Side-chain swaps in a nanobody against ribosomal RNA large subunit methyltransferase H

Target, ribosomal RNA large subunit methyltransferase H: MRIIVLSVGRLRPPFSDDVQHYQRLLARHYRLQLIEVREDEAVAKRLPERAFVSRLDRGGRAYDSQEFARWLEERRMSGLDLCFVIGGPYGHGPGIEHVDHLLSFGPATLPHQLARVVLLEQIFRGHKILAGEPYHH

Starting nanobody, numbered sequentially along the chain: EVQLVESGGGVVQPGGSLRLSCAASGFTFSHRSMSWVRQAPGKGPEWVSRILYDGSNKYYADSVKGRFTISRDNSKNTLYLQMNSLRPEDTALYYCARWSRRKGRFDSSSQGTLVTVSS

Folding the sequences together gives this model.
């Protein structure tokens, strides 16, 4: 399964180090592609046509770690690429036409750089659960 | 090839109800969000409603909130629109649609289903 993380805004130190760390860990198990765009409006143009699109949104679906692992396995079994979006236009109209799912890491709004680290860590945690490997520290 | 076939349109009086159906094929319907779009005579397309892939979230244009209900049955590859308390301004050609990310527009059938609300 290819995982694409499409983010609005530039990644900077120290968050870039944490993102790079999880990118290396995940690359052993997934084809991972990280894409940055400068503006919300550029998101739609970069989305793959044949992907399941999940946007991070504090009002989206929240999962515990076991639920998220099962959800990742469902995405893998679909045969579609998995594209996460951090940022982009929001609302009910044109800003959500490209979205299949909304994902929440809780009610708090995360800064976009921290949200990227959290997303990659959660994907890695989900992988460890699916593989039956210890990670919960 | 993507195919979307709408049905259930007709002529009703104001305050009436209709249920539209959309049969989908040629793509993995159960993994895609779906929309209803309408086009009234002499106007451009207007987005009406959207439902996420598993039916967990539903969205409506302000003009139809409280009157219309979108739903889906992924086991039957079918999208629905229940329209209650219909008004003359709901008169339009209704399309079910899948958003094309590459094209930046909806993929929909050329046919649609006509809803006419008149006394």
């Amino acid at each position: 399964m290819r995982i694409i993380v499409l983010s609005v805004g530039r990644l900077r130190p120290p968050f870039s180090d944490d993102v790079q760390h999880y990118q290396r860990l995940l690359a052993r198990h997934y084809r991972l592609q990280l894409i940055e765009v400068r503006e919300d409006e550029a998101v739609a143009k970069r989305l793959p046509e044949r992907a399941f699109v999940s946007r991070l949104d504090r009002g989206g679906r929240a999962y515990d770690s076991q639920e998220f692992a099962r959800w990742l396995e469902e995405r893998r079994m679909s045969g579609l690429d998995l594209c996460f979006v951090i940022g982009g236009p929001y609302g009910h109209g044109p800003g959500i036409e490209h979205v299949d799912h909304l994902l929440s890491f809780g009610p708090a709004t995360l800064p976009h750089q921290l949200a990227r680290v959290v997303l990659l860590e959660q994907i890695f945690r989900g992988h460890k659960i699916l593989a039956g490997e210890p990670y919960h520290h | 090839e993507v195919q979307l076939v709408e049905s259930g349109g007709g002529v009703v009086q104001p305050g009436g109800s209709l249920r539209l159906s959309c049969a989908a094929s040629g793509f993995t319907f159960s993994h895609r969000s779906m929309s209803w779009v309408r086009q009234a005579p002499g106007k451009g397309p207007e987005w009406v409603s959207r439902i996420l892939y598993d039916g967990s979230n539903k969205y409506y244009a302000d003009s139809v909130k409280g009157r219309f209900t979108i739903s889906r049955d992924n086991s039957k590859n079918t999208l629905y629109l229940q329209m209650n308390s219909l008004r003359p301004e709901d008169t339009a050609l209704y399309y079910c649609a899948r958003w094309s990310r590459r094209k930046g527009r909806f993929d929909s059938s050329s046919q649609g289903t006509l809803v006419t609300v008149s006394s």

All structures and binding outcomes here are computed rather than measured.

Round 1. The starting nanobody is the first template, the best design so far. R32N/S33E changes its first binding loop, CDR1, where R32 forms a salt bridge with target D100 and S33 hydrogen-bonds to target V99 and D100. Would these swaps make binding worse or better? Prediction: Much worse. No reliable binding position emerges. Removing a positive charge and adding a negative one beside target D100 probably turns attraction into repulsion.

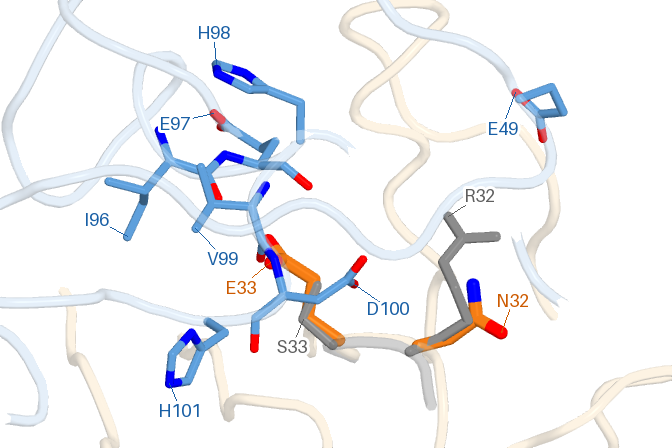
R32N/S33E overlaid on the template's pose near target V99 and D100, with old side chains gray, new ones orange and target residues blue. Only one of the repeated predictions is pictured each time, with dashes for its possible hydrogen bonds; the description keeps to bonds found in a majority of the models.

Round 2. Binder S33 hydrogen-bonds to the backbone of target V99, while D54, in CDR2, pairs with target R61. After S33Y/D54E, how well does the nanobody bind? Prediction: Probably far less well than before. Its placement becomes uncertain. Tyrosine may be too bulky so close to the target backbone, although the longer acid at 54 could also contribute.

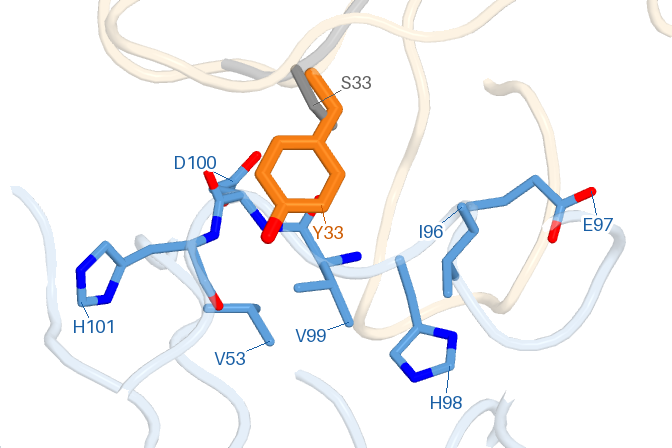
S33Y overlaid on the template's pose, beside target I96 through H101.

Round 3. S33A removes the binder hydroxyl that bonds to the backbone of target V99. What is the binding outcome? Prediction: An improvement, and this variant becomes the template. A33 keeps the backbone hydrogen bond to target D100, and binder R101 gains one to the backbone of target P48. Small size seems to matter more at 33 than the hydroxyl does.

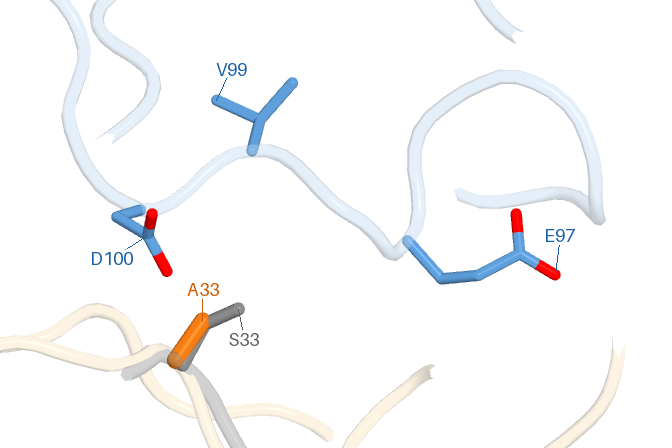
S33A with target E97, V99 and D100.

Round 4. Binder L52, in CDR2, rests against target D100, H101 and L102. Binder R101, in CDR3, pairs with target D100, touches L47, E49 and V53, and hydrogen-bonds to nearby backbone. Is L52K/R101A a better, worse or equivalent binder? Prediction: A much worse binder. The complex cannot be modelled with confidence. Either charging a packed position or stripping away a long side chain could be responsible.

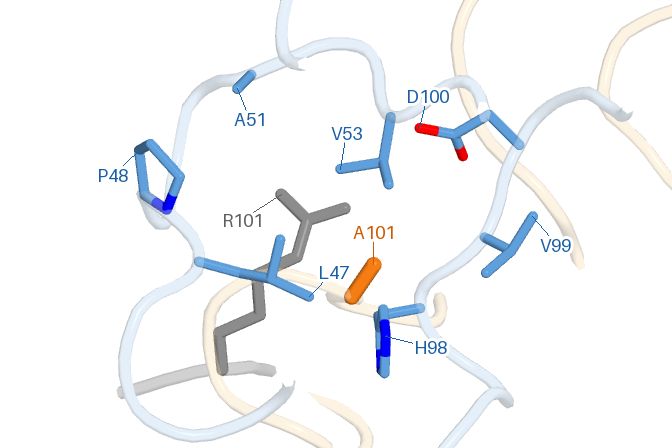
R101A superimposed on the template's pose, among target L47, V53, H98 and D100.

Round 5. R32W/W99Y replaces the binder arginine paired with target D100 and the CDR3 tryptophan lying against target E97 and H98. What is the expected affinity change? Prediction: A large decrease. No dependable arrangement is found. Tryptophan cannot replace the salt bridge, and tyrosine may cover the target loop less fully, but the two effects cannot be separated.

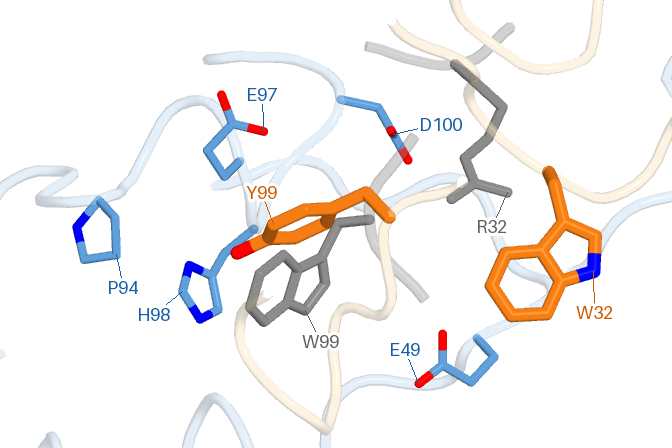
R32W/W99Y with target E49, E97, H98 and D100.

Round 6. Binder H31, in CDR1, hydrogen-bonds to R75 and touches S78, both in a target helix. Is the H31W version a better binder than the template? Prediction: No, it is a poorer one. W31 still touches S78 but makes no bond to R75. Binder Y53 also loses its packing against target D100, and binder R101 its bond to target P48. The larger ring probably sacrifices a polar contact and disturbs the surrounding fit.

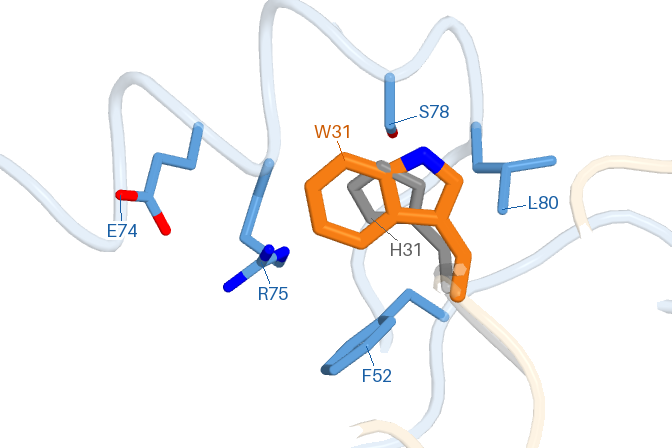
H31W with target R75, S78 and L80.

Round 7. Binder R32 and R101 both form salt bridges with target D100, and R101 also contacts the target loop around E49. Would R32H/R101E weaken binding or strengthen it? Prediction: Weaken it greatly. The nanobody has no well-defined position. Histidine is mostly neutral and glutamate negative, so the pair probably suits this acidic surface poorly.

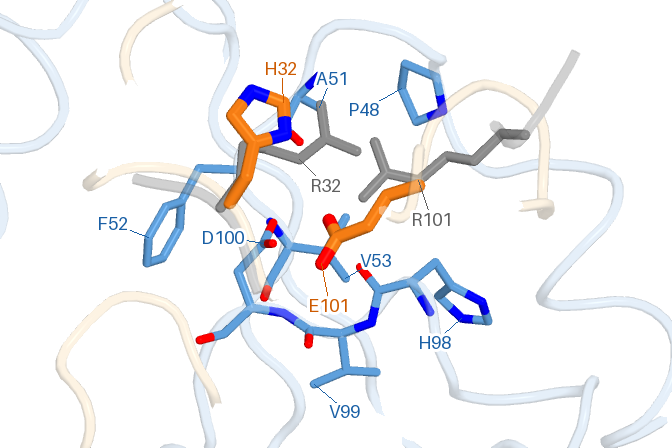
R32H/R101E overlaid on the template's pose, near target P48, H98 and D100.

Round 8. In CDR1, binder T28 only grazes target L80, while H31 contacts target R75 and S78. After T28P/H31D, how well does the nanobody bind? Prediction: Probably better than before, so both swaps enter the template. P28 and D31 settle against target L80, and D31 forms a salt bridge with target R75, although binder Y53 stops packing against that arginine. Charge pairing and proline's nonpolar ring are both plausible contributors.

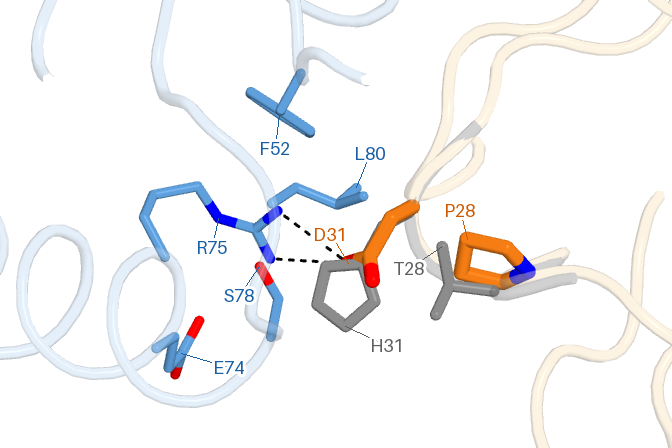
T28P/H31D with target F52, R75, S78 and L80.

Round 9. Binder Y53, in CDR2, lies against target strand residues F52 and H101 and hydrogen-bonds to W71 and D100. Binder R101 reaches target D100 and the backbone of P48, E49, A51 and H98. What is the binding outcome of Y53R/R101K? Prediction: A large reduction. No trustworthy complex results. Arginine may fit the aromatic site poorly, and lysine keeps the charge at 101 without arginine's broad, flat end.

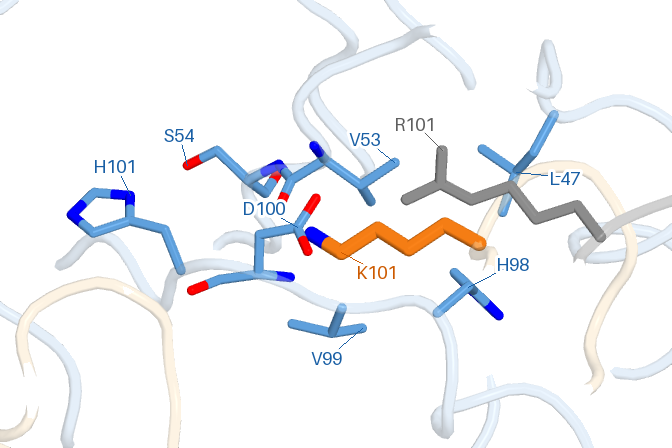
R101K superimposed on the template's pose, near target L47, V53, H98 and D100.

Round 10. R101W/G104Q changes CDR3, where R101 holds its salt bridge to target D100 and its backbone bonds, and G104 has no consistent target contact. Is this a better, worse or equivalent binder? Prediction: A better binder, and the new template. W101 nestles among target A44, L47, G95, I96, H98 and V99, keeping its backbone bond to E49, while Q104 meets A44. Binder S100 gains a bond to target E49 and binder F106 packs against H98, though binder R50, Y59 and W99 give up some contact. Filling a largely nonpolar patch probably outweighs the lost polar bonds, but neither swap is tested alone.

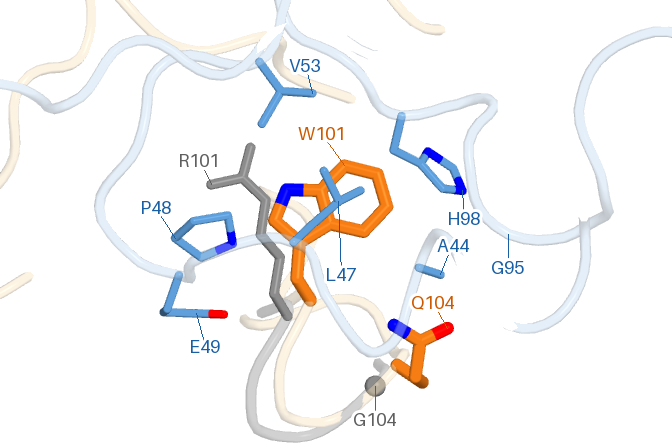
R101W/G104Q with target A44, L47, E49, G95 and H98.

Round 11. Binder S100, in CDR3, now hydrogen-bonds to E49 in a target loop. What is the expected affinity change for S100Q? Prediction: A large decrease. Q100 merely brushes E49, and a regained contact between binder Y59 and target H92 does not compensate. Glutamine can donate hydrogen bonds too, but is probably too long to make this one.

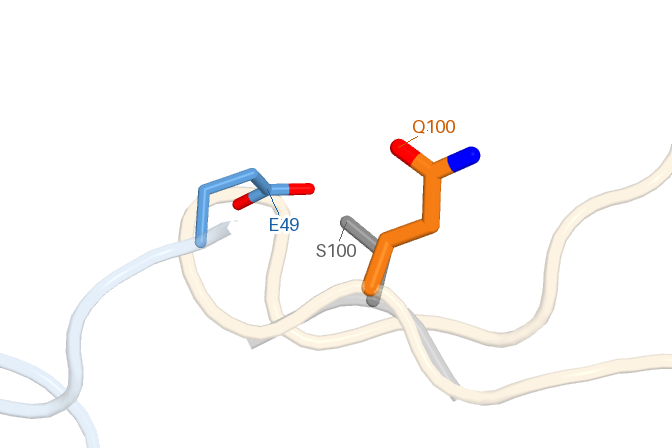
S100Q with target E49.

Round 12. Binder R50, at the start of CDR2, packs against target E97 and bonds to its backbone. Binder Y53 contacts target F52, W71, D100 and H101. Does the R50K/Y53N version bind better than the template? Prediction: No, it is far poorer. K50 keeps the bond but loses the packing, and N53 retains F52 and D100 but loses W71 and H101. Binder P28 and S100 also lose contacts, while D31 and D54 gain some. Both new side chains offer less surface, which may loosen the fit.

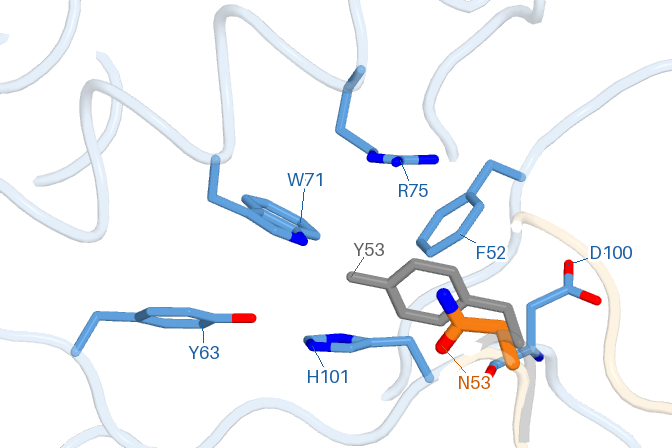
Y53N with target F52, W71, D100 and H101.

Round 13. R50S shortens the binder side chain that lies along target E97 and bonds to its backbone. Would this make binding worse or better? Prediction: Much worse. The nanobody cannot be placed reliably. Serine is probably too short to reach the target loop, and this single swap suggests that R50 matters in itself.

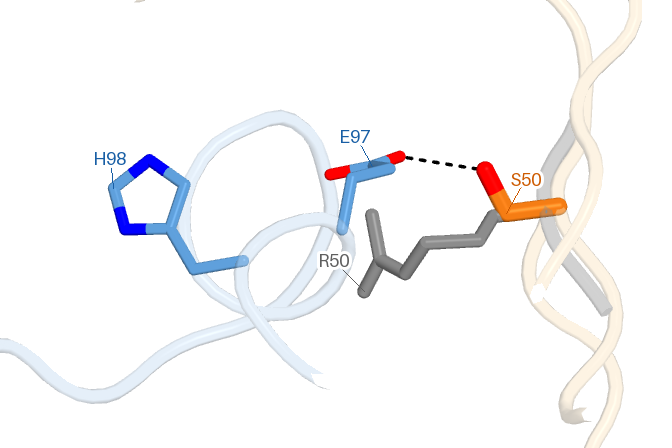
R50S with target E97 and H98.

Round 14. Binder Y53 sits against target F52, D100 and H101 and bonds to W71, while binder W99 leans on target H98. After Y53R/W99Q, how well does the nanobody bind? Prediction: Probably far less well. No clear binding mode appears. Exchanging both aromatic side chains for flexible polar ones likely removes useful packing, though each swap's share is unknown.

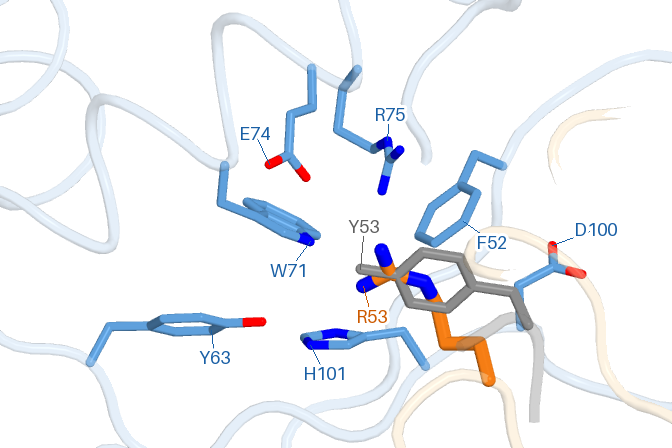
Y53R with target F52, W71, R75 and H101.

Round 15. Binder N57, in CDR2, scarcely reaches target L102, whereas binder W101 covers the patch around target A44, L47 and I96. What is the binding outcome of N57K/W101Y? Prediction: A reduction. K57 bonds to the backbone of target G59, and binder D54 pairs with target R61. Y101 touches target L47 and V53 and bonds to E49 and H98, but leaves A44, G95, I96 and V99. The new polar contacts apparently fail to make up for the smaller ring's coverage.

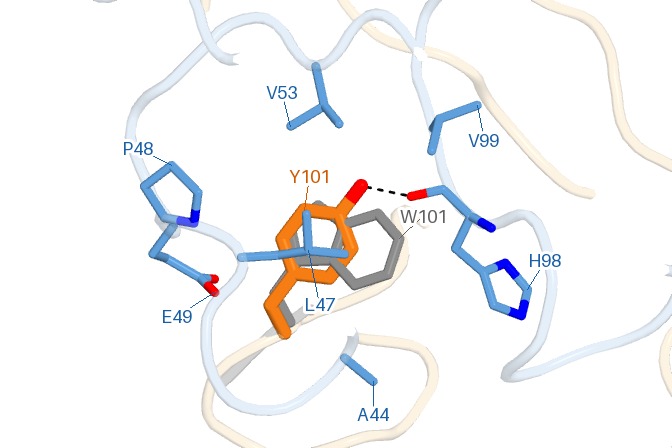
W101Y with target A44, L47, V53 and H98.

Round 16. Y53A removes the binder ring that packs against target F52 and H101, along with the hydroxyl bonded to W71. What is the expected affinity change? Prediction: A large decrease. A53 holds on to target D100 alone. Binder P28 and W101 also lose packing, despite added contacts from D31, R50 and D54. Since the backbone bond to D100 survives, the tyrosine side chain itself appears to support the interface.

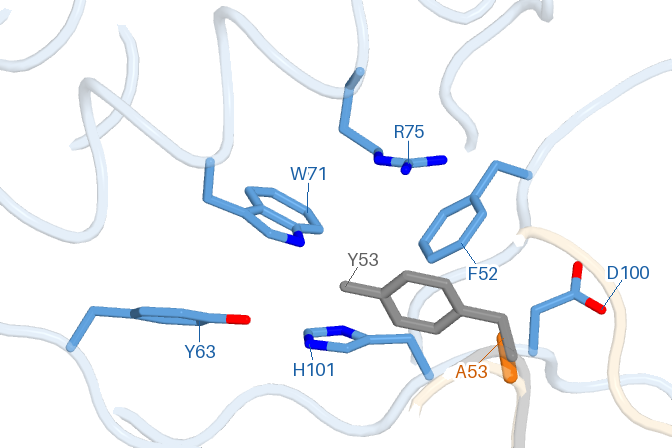
Y53A with target F52, W71, D100 and H101.

Round 17. Binder P28 rests on target L80, and binder R32 pairs with target D100. Is P28T/R32Y a better, worse or equivalent binder? Prediction: A much worse binder. Its position on the target is unresolved. Earlier templates are modelled in place with T28, so the lost salt bridge is the likelier cause, although this round does not isolate it.

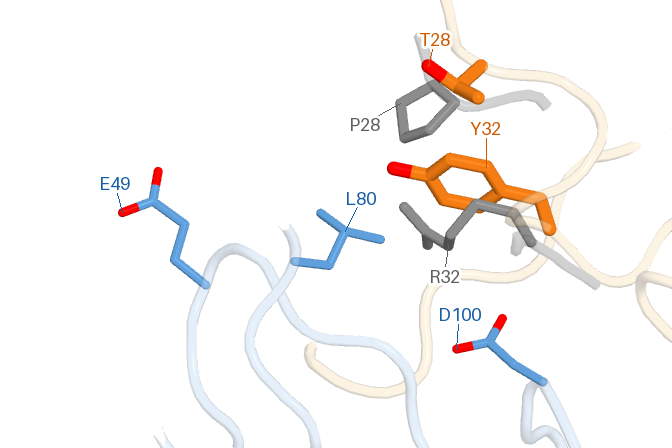
P28T/R32Y with target E49, L80 and D100.

Round 18. Binder F106, late in CDR3, packs against target H98. Is the F106N version a better binder than the template? Prediction: No, it is much poorer. N106 makes no lasting contact and the nanobody shifts. Binder W47 and Y59 meet target H92, while S100 loses target E49 and W101 loses target A44 and L47. The phenyl ring probably helps hold CDR3 in position.

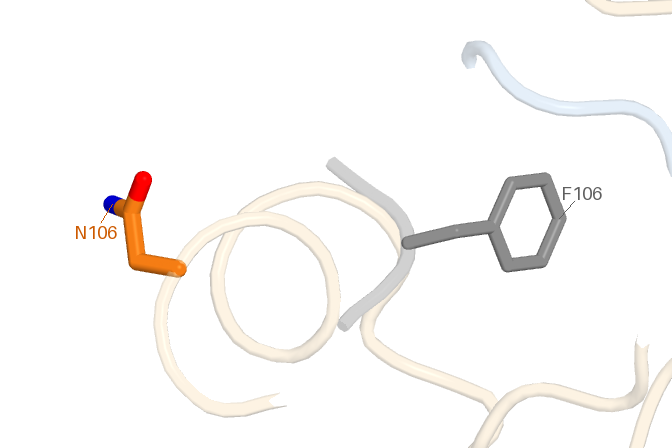
F106N with the template overlaid on the variant's pose and no target residue near enough to draw.

The best design overall comes from round 10. It carries T28P/H31D/S33A/R101W/G104Q, has a confidently modelled interface, and is predicted to bind far better than the starting nanobody.

Its sequence: EVQLVESGGGVVQPGGSLRLSCAASGFPFSDRAMSWVRQAPGKGPEWVSRILYDGSNKYYADSVKGRFTISRDNSKNTLYLQMNSLRPEDTALYYCARWSWRKQRFDSSSQGTLVTVSS

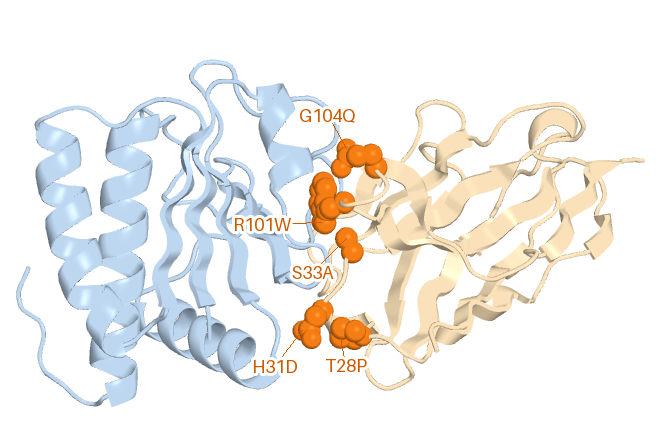
The whole final complex, with the target pale blue, the binder pale orange and the side chains that differ from the start as orange spheres.

Against this target, the predictions favor aromatic packing supported by well-placed charges. Tyrosine at binder 53 meets target F52, W71 and H101, phenylalanine at 106 rests on target H98, and arginine at 50 reaches target E97. Single swaps support each of these, as they do a small alanine at 33 and a short hydrogen-bond donor, serine, at 100 opposite target E49.

Paired swaps give less direct support for the rest. They favor tryptophan at binder 101 over the patch around target L47, accompanied by Q104, and nonpolar packing from binder L52 and W99. In CDR1 they favor arginine at 32 facing target D100, aspartate at 31 facing target R75, and proline at 28 against target L80.

The predictions argue against trimming the binder's interface rings, shortening R50, lengthening S100, putting a bulky ring at 31, removing the charge at 32, or placing bulk or acid at 33. Added polar contacts elsewhere are not expected to repay the loss of this central packing.